The target is a toxin C-terminal domain-containing protein from Clostridium, possibly a single domain of it.

Target sequence: MKKKLKNKFEKPVRHPIPKIPPEGYLKINQRSRCGQAIYFNKKTKIYITPDVDQHNGGYWKVAYSPDALNSKSTRLGTYNKDLSKRIGD

Starting nanobody (VHH), numbered sequentially: EVQLVESGGGVVQPGGSLRLSCVASRIDVDSAIMAWYRQTPGNQRDWLATIRYGGSTKYADSVKGRFTVSRDNAKNTVYLQMNSLRPEDTALYYCRDQLRGYWGQGTLVTVSS

Computed backbone of the complex, before any changes:
């Protein structure tokens, strides 16, 4: 639940849940534990799903398997919109 | 856009060693999932090694124990240390940003007597 704050002090910045994956990623017929779409890059074997928590302003959870997306202990991390920067676990 | 520039290739004798470098721009190598591949003529590119956040590494069986991937985050550079080189290691070597699919230009390694 988003806390209502005076605008200039809100952290982190929240953004819309991503609905369009980065280039090379295609939707698969499986969803994350949170019910979000999972996308797969067939060439690199990497799975991503929207980061609904956005604790650090992240866009994507990243992992080597669909099940690994569901826990911060098993995924590769959370990343920004174009996957250029790791935001957190 | 991401730019990856490999260097350090050359001619080396069997049993020798060589260190390849991959300098990245517009991506932080400490955030990325960086990999090394190689390609011989007429064949697909073969995955060799990967390094990711926290320094965790993985290797193909064909190079395990002989090749070591590492990085220097301050120089935004990924390395491939290749030891005990064999003629079959002769190939064009590429680094890759796995998350976004970008390739470098490649650097040639020739292992020959």
């Amino acid at each position: 639940m988003k806390k209502k704050l005076k605008n200039k002090f809100e952290k982190p910045v929240r953004h819309p849940i991503p609905k369009i994956p980065p280039e090379g990623y295609l939707k698969i017929n499986q969803r994350s534990r949170c019910g979000q779409a999972i996308y797969f890059n067939k060439k690199t074997k990497i799975y991503i799903t929207p980061d609904v928590d956005q604790h650090n302003g992240g866009y994507w959870k990243v992992a080597y398997s669909p099940d690994a997306l569901n826990s911060k202990s098993t995924r590769l991390g959370t990343y920004n919109k174009d996957l250029s920067k790791r935001i957190g676990d | 856009e991401v730019q990856l520039v490999e260097s350090g290739g050359g001619v080396v004798q069997p049993g020798g060693s060589l260190r390849l470098s991959c300098v990245a721009s517009r991506i932080d190598v400490d955030s990325a999932i960086m990999a090394w591949y190689r390609q011989t003529p007429g064949n697909q590119r073969d995955w060799l090694a990967t390094i990711r956040y926290g320094g965790s590494t993985k290797y193909a069986d064909s190079v395990k124990g002989r090749f070591t991937v590492s990085r220097d985050n301050a120089k935004n550079t990924v390395y491939l240390q290749m030891n005990s080189l064999r003629p079959e290691d002769t190939a064009l070597y590429y680094c890759r940003d796995q998350l976004r699919g970008y390739w470098g230009q490649g650097t040639l390694v020739t292992v020959s007597s």

All structures and binding effects described here are computed, not measured.

## Trial 1: L99E

The binder's L99, in CDR3, rests against target I46, V62, Y79 and L83, and its backbone hydrogen-bonds to Y25. Modeling suggests that, upon L99E, the binder loses much of its affinity. No reliable pose emerges, probably because burying a carboxylate among hydrophobic residues is costly. The starting design remains the current lead.

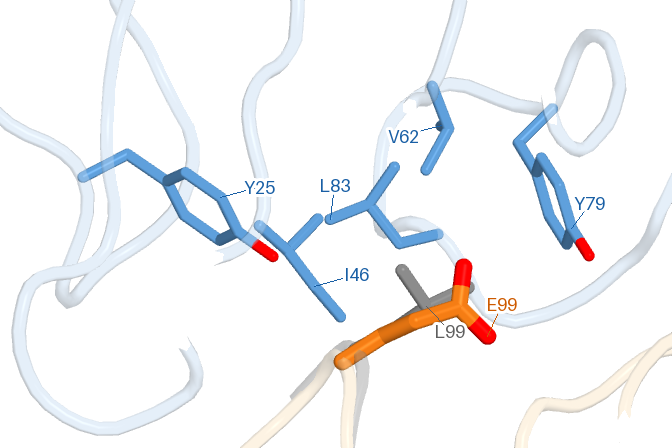
L99E, overlaid on the earlier pose near Y25, I46, V62, Y79 and L83, with the old side chain gray, the new one orange and target residues blue. Here and below, any dashes link polar atoms that lie close in one sampled model; the description keeps to bonds found in a majority of the models.

## Trial 2: R52E

R52, in CDR2, lies against target L76. The R52E variant is predicted to be the stronger binder and becomes the current lead. E52 contacts and hydrogen-bonds to target Y64, which may explain the gain, as may removing a positive charge facing a lysine-rich target.

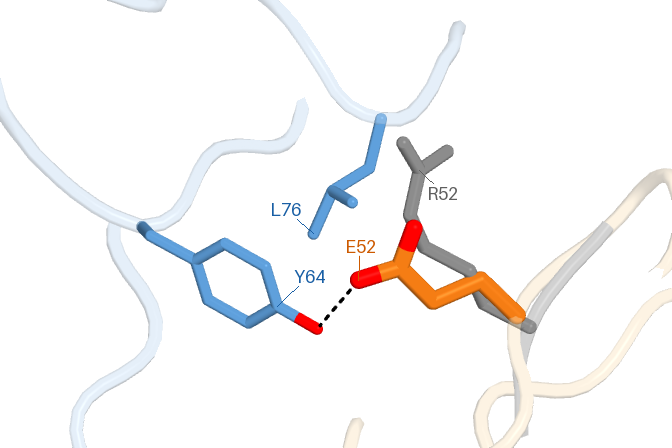
R52E with target Y64 and L76.

## Trial 3: I33M

I33, in CDR1, contacts target L76. Variant I33M behaves in the model as a severely compromised binder. Methionine reaches both Y64 and L76, but binder S31 trades its backbone hydrogen bond to target Y79 for one to R86. The longer side chain may displace the loop.

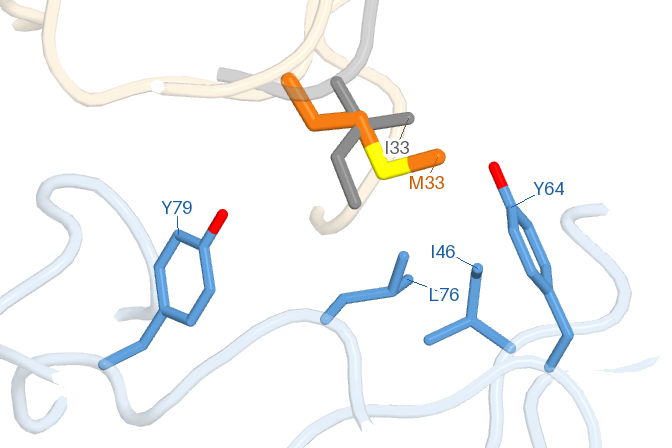
I33M with target I46, Y64, L76 and Y79.

## Trial 4: E52V

E52 touches and hydrogen-bonds to target Y64. Modeling suggests that, upon E52V, the binder loses affinity. Valine only grazes Y64 and cannot form the hydrogen bond, which likely accounts for the loss.

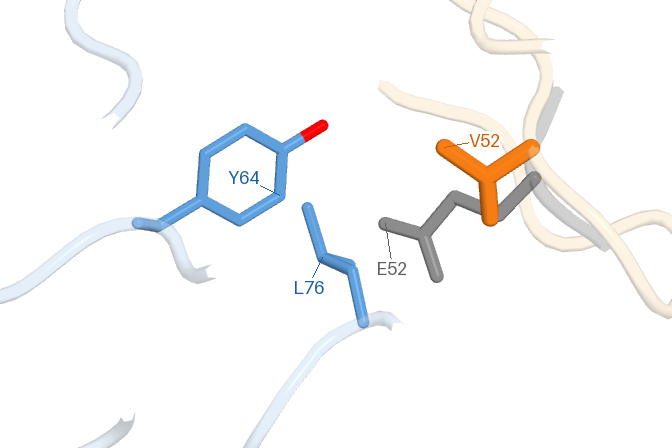
E52V with target Y64 and L76.

## Trial 5: I33L, Y53E, L99R

I33 contacts target L76, Y53 in CDR2 contacts R86, and L99 occupies the hydrophobic patch around Y79. This variant is predicted to bind far more weakly than the current lead. It has no dependable pose. A charge at position 99 is again suspect, though no mutation is isolated.

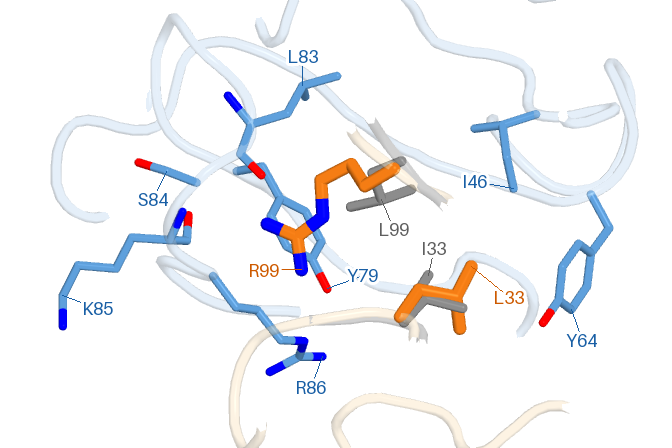
L99R and I33L, overlaid on the earlier pose near target I46, Y64, Y79 and L83.

## Trial 6: D28Q, E52H, Y53I

D28, in CDR1, has no steady target contact, while E52 bonds to target Y64 and Y53 leans on R86. The variant behaves in the model as a badly compromised binder. Its placement is uncertain. Losing the glutamate may contribute, but the effects cannot be separated.

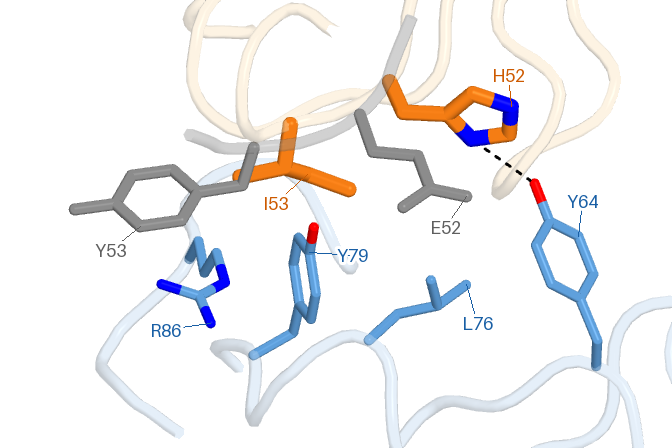
E52H and Y53I with target Y64, L76, Y79 and R86.

## Trial 7: D28P

D28 makes no lasting contact with the target. Modeling suggests that D28P lowers affinity. Proline only brushes target S84, so contacts do not explain the result, although its rigid ring could constrain CDR1.

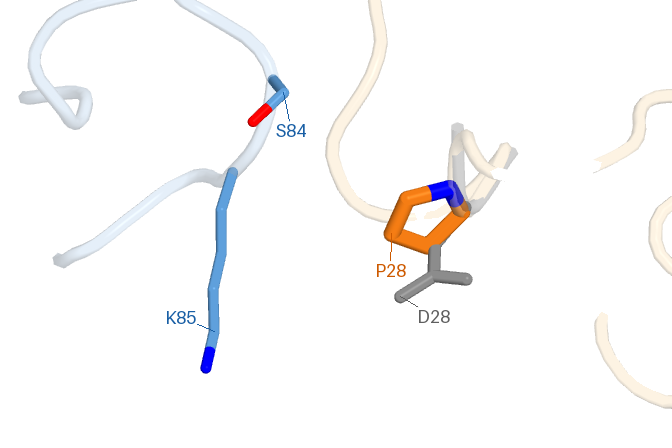
D28P with target S84 and K85.

## Trial 8: S31L, Y53H, R96Q

S31, in CDR1, contacts target K85 and R86 and hydrogen-bonds to Y79 through its backbone. Y53 touches target R86, and R96 in CDR3 bonds to the target's K43 backbone. The variant is predicted to be the stronger binder, and all three mutations enter the current lead.

L31 lies along target K85 and forms a backbone-to-backbone hydrogen bond with R86. H53 keeps the R86 contact, and Q96 skims T44. Binder L99 gains contact with target V62, while R100 loses its bond to the D82 backbone. Leucine may suit the lysine's aliphatic stem, and removing an arginine may ease repulsion, but no single mutation can be credited.

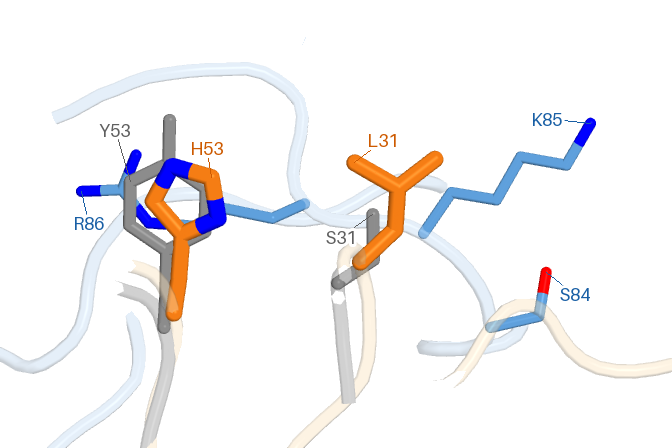
S31L and Y53H with target S84, K85 and R86.

## Trial 9: L31Q, E52T, H53D

L31 engages target K85 and R86, E52 contacts Y64 and L76, and H53 meets R86. The variant behaves in the model as a greatly weakened binder. No convincing pose is found, perhaps because several CDR1 and CDR2 contacts are disturbed together.

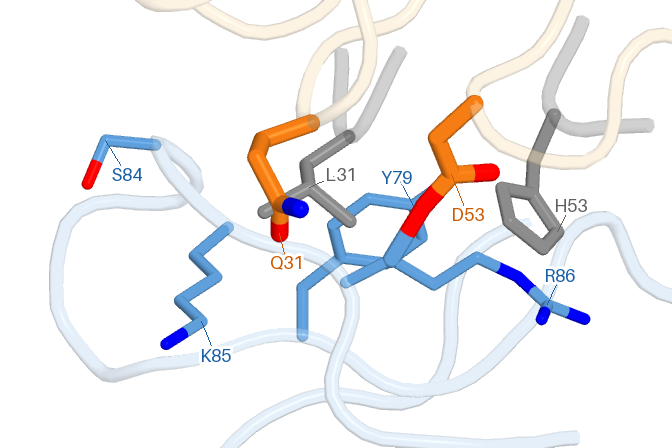
L31Q and H53D with target Y79, S84, K85 and R86.

## Trial 10: K58V, L99E, R100W

K58, in CDR2, touches target Y64, and L99 fills the hydrophobic patch. R100, in CDR3, forms a salt bridge with target D82 and rests on L83 and S84. Modeling suggests a large loss of affinity upon these mutations. The pose is unresolved, as with L99E alone, so that mutation may be sufficient cause.

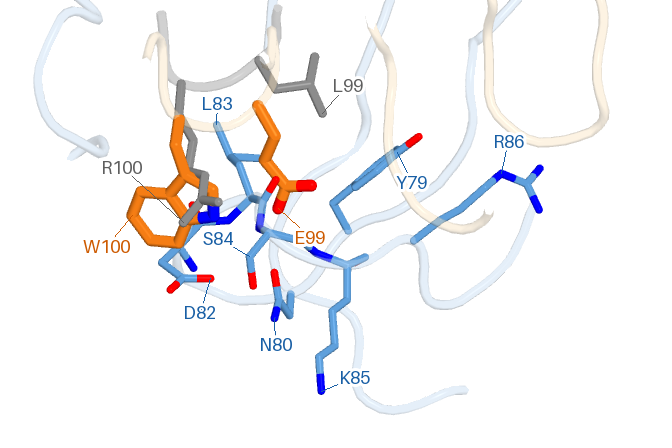
L99E and R100W, overlaid on the earlier pose near target Y79, D82, L83 and S84.

## Trial 11: G101Y

G101, in CDR3, lightly touches target T44. The G101Y variant is predicted to be weaker than the current lead. Tyrosine contacts target K43 and T44, but binder Q98 loses its backbone hydrogen bond to T44, suggesting that the added bulk shifts the loop.

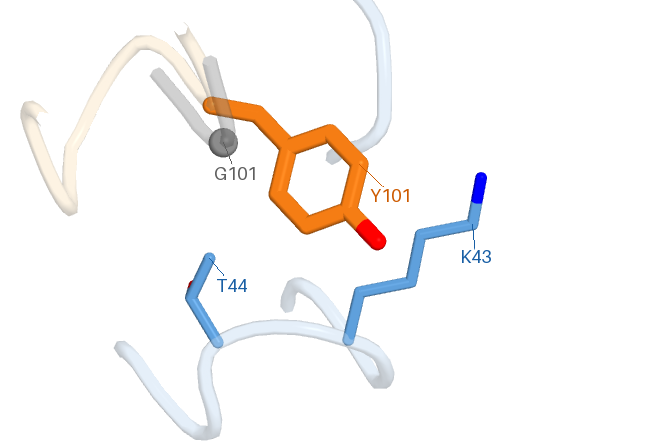
G101Y with target K43 and T44.

## Trial 12: L99I

L99 contacts target I46, V62, Y79 and L83, with a backbone hydrogen bond to Y25. Variant L99I behaves in the model as a severely compromised binder. Isoleucine preserves these interactions except the one with I46. It branches closer to the backbone, so the patch appears to select for shape as well as hydrophobicity.

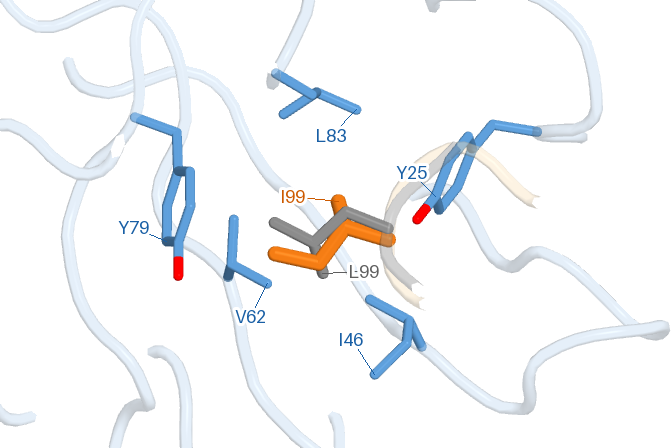
L99I with target Y25, I46, V62, Y79 and L83.

## Trial 13: E52D, L99T, R100S

E52 bonds to target Y64, L99 sits in the hydrophobic patch, and R100 pairs with D82. Modeling suggests that affinity falls sharply upon these mutations. No credible pose results. Each replacement is shorter and may fall short of its partners, but individual effects are unresolved.

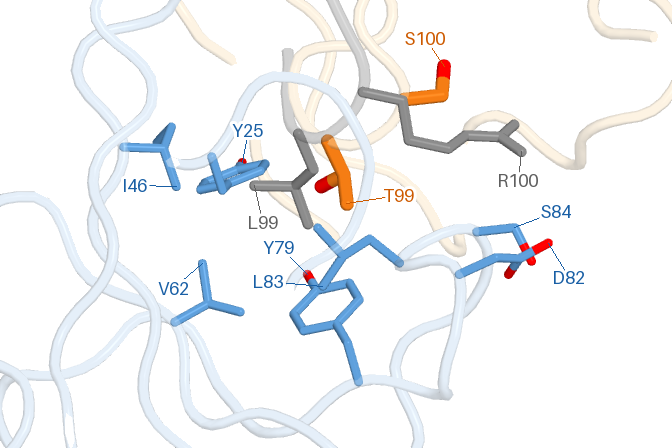
L99T and R100S, overlaid on the earlier pose near target V62, Y79, D82 and L83.

## Trial 14: T50N

T50, in CDR2, makes marginal contact with target Y64. The T50N variant is predicted to be neither stronger nor weaker, and the current lead is kept. Asparagine hydrogen-bonds to Y64 while binder E52 loses its packing there, so the changes may cancel.

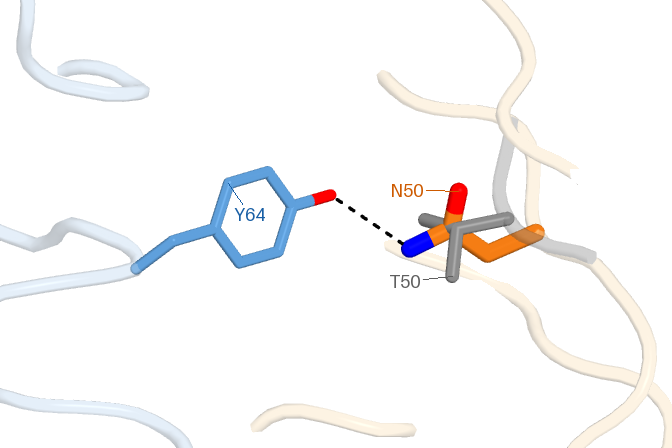
T50N with target Y64.

## Trial 15: Q98T

Q98, in CDR3, hydrogen-bonds to target T44 and contacts I46. Variant Q98T behaves in the model as a binder roughly equivalent to the current lead, which is retained. Threonine keeps the I46 contact without the T44 bonds, suggesting that those bonds are dispensable in this variant.

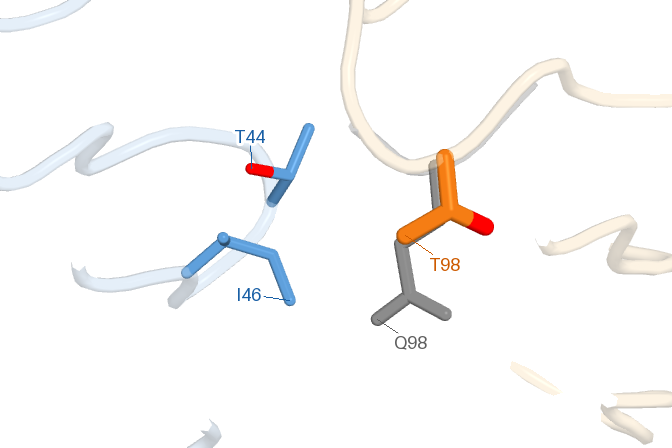
Q98T with target T44 and I46.

## Trial 16: I33V

I33 now rests against target L76 and Y79. Modeling suggests that, upon I33V, the binder gains affinity, and the variant becomes the current lead. Valine only lightly touches Y64, L76 and Y79. Together with the methionine result, this points to a tight space where a smaller residue relieves crowding.

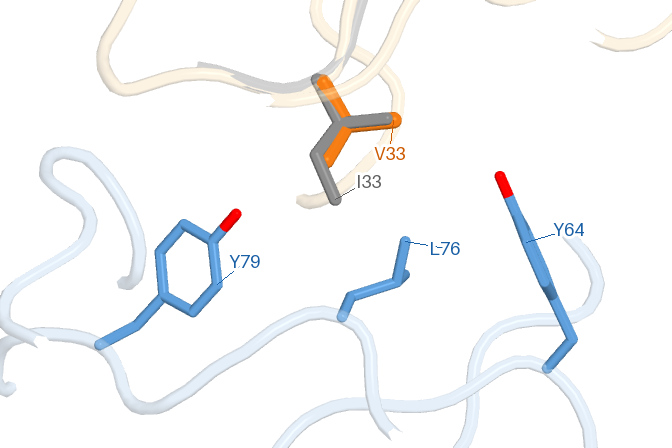
I33V with target Y64, L76 and Y79.

## Trial 17: G54R

G54, in CDR2, has no steady target contact. The G54R variant is predicted to be much weaker than the current lead. Arginine forms a salt bridge with target D89 but also approaches R86. Repulsion, or the loss of glycine's flexibility, probably outweighs the new pairing.

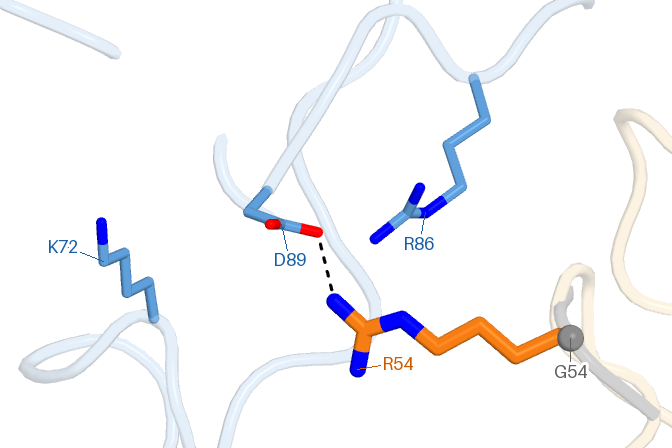
G54R with target K72, R86 and D89.

## Trial 18: G55D

G55, also in CDR2, makes no persistent contact with the target. Variant G55D behaves in the model as an improved binder and becomes the current lead. Aspartate likewise finds no partner, and binder Q98 loses a bond to the target's T44 backbone. Contacts do not explain the gain, though long-range attraction to the basic target is possible.

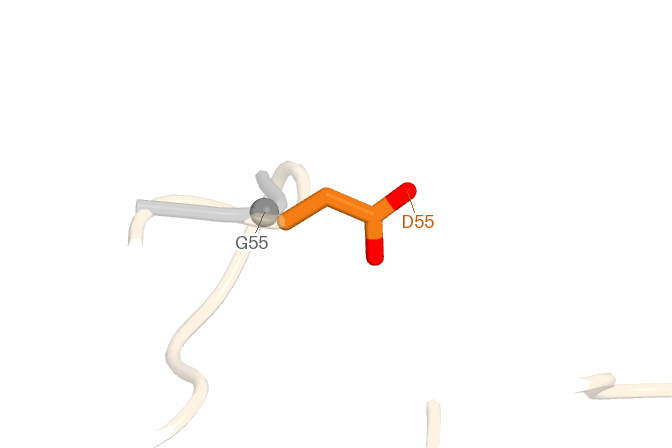
G55D, with no target residue close enough to be drawn.

## Trial 19: R100S

R100 pairs with target D82 and lies against L83 and S84. Modeling suggests that, upon R100S, the binder loses much of its affinity. Serine scarcely reaches D82, so losing both the salt bridge and the packing is the likely cause.

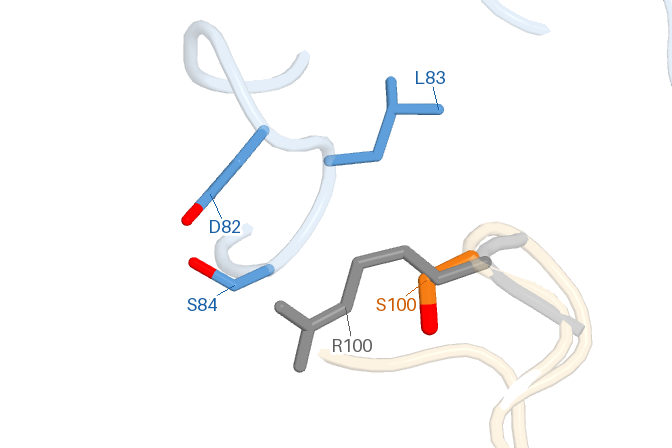
R100S with target D82, L83 and S84.

## Final design and target preferences

The best design is that of trial 18, carrying S31L, I33V, R52E, Y53H, G55D and R96Q. It has a confidently modeled interface and is predicted to bind far more strongly than the starting nanobody.

Final sequence: EVQLVESGGGVVQPGGSLRLSCVASRIDVDLAVMAWYRQTPGNQRDWLATIEHGDSTKYADSVKGRFTVSRDNAKNTVYLQMNSLRPEDTALYYCQDQLRGYWGQGTLVTVSS

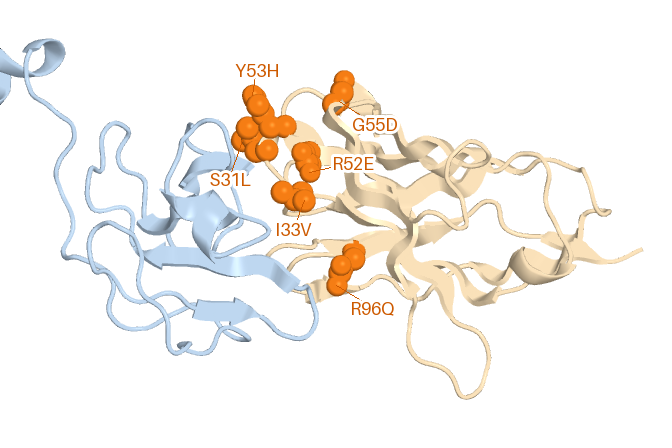
The final complex, with the target pale blue, the binder pale orange and side chains that differ from the start as orange spheres.

The predictions favor a CDR3 anchored by leucine at binder position 99, against target I46, V62, Y79 and L83, and by arginine at 100, paired with target D82. They also favor glutamate at binder position 52, hydrogen-bonded to target Y64, and a compact valine at 33. Binder L31 and H53 engage target K85 and R86, although their benefit is seen only together with Q96. Aspartate is favored at 55 without a direct contact, and positions 50 and 98 tolerate the polar replacements tested.

The predictions disfavor charge or even isoleucine at binder position 99, serine at 100, valine at 52, methionine at 33 and proline at 28. Large replacements for the glycines at 54 and 101 also fare poorly, especially arginine near target R86. Added contacts alone do not raise predicted affinity, and fit and local charge appear to matter more.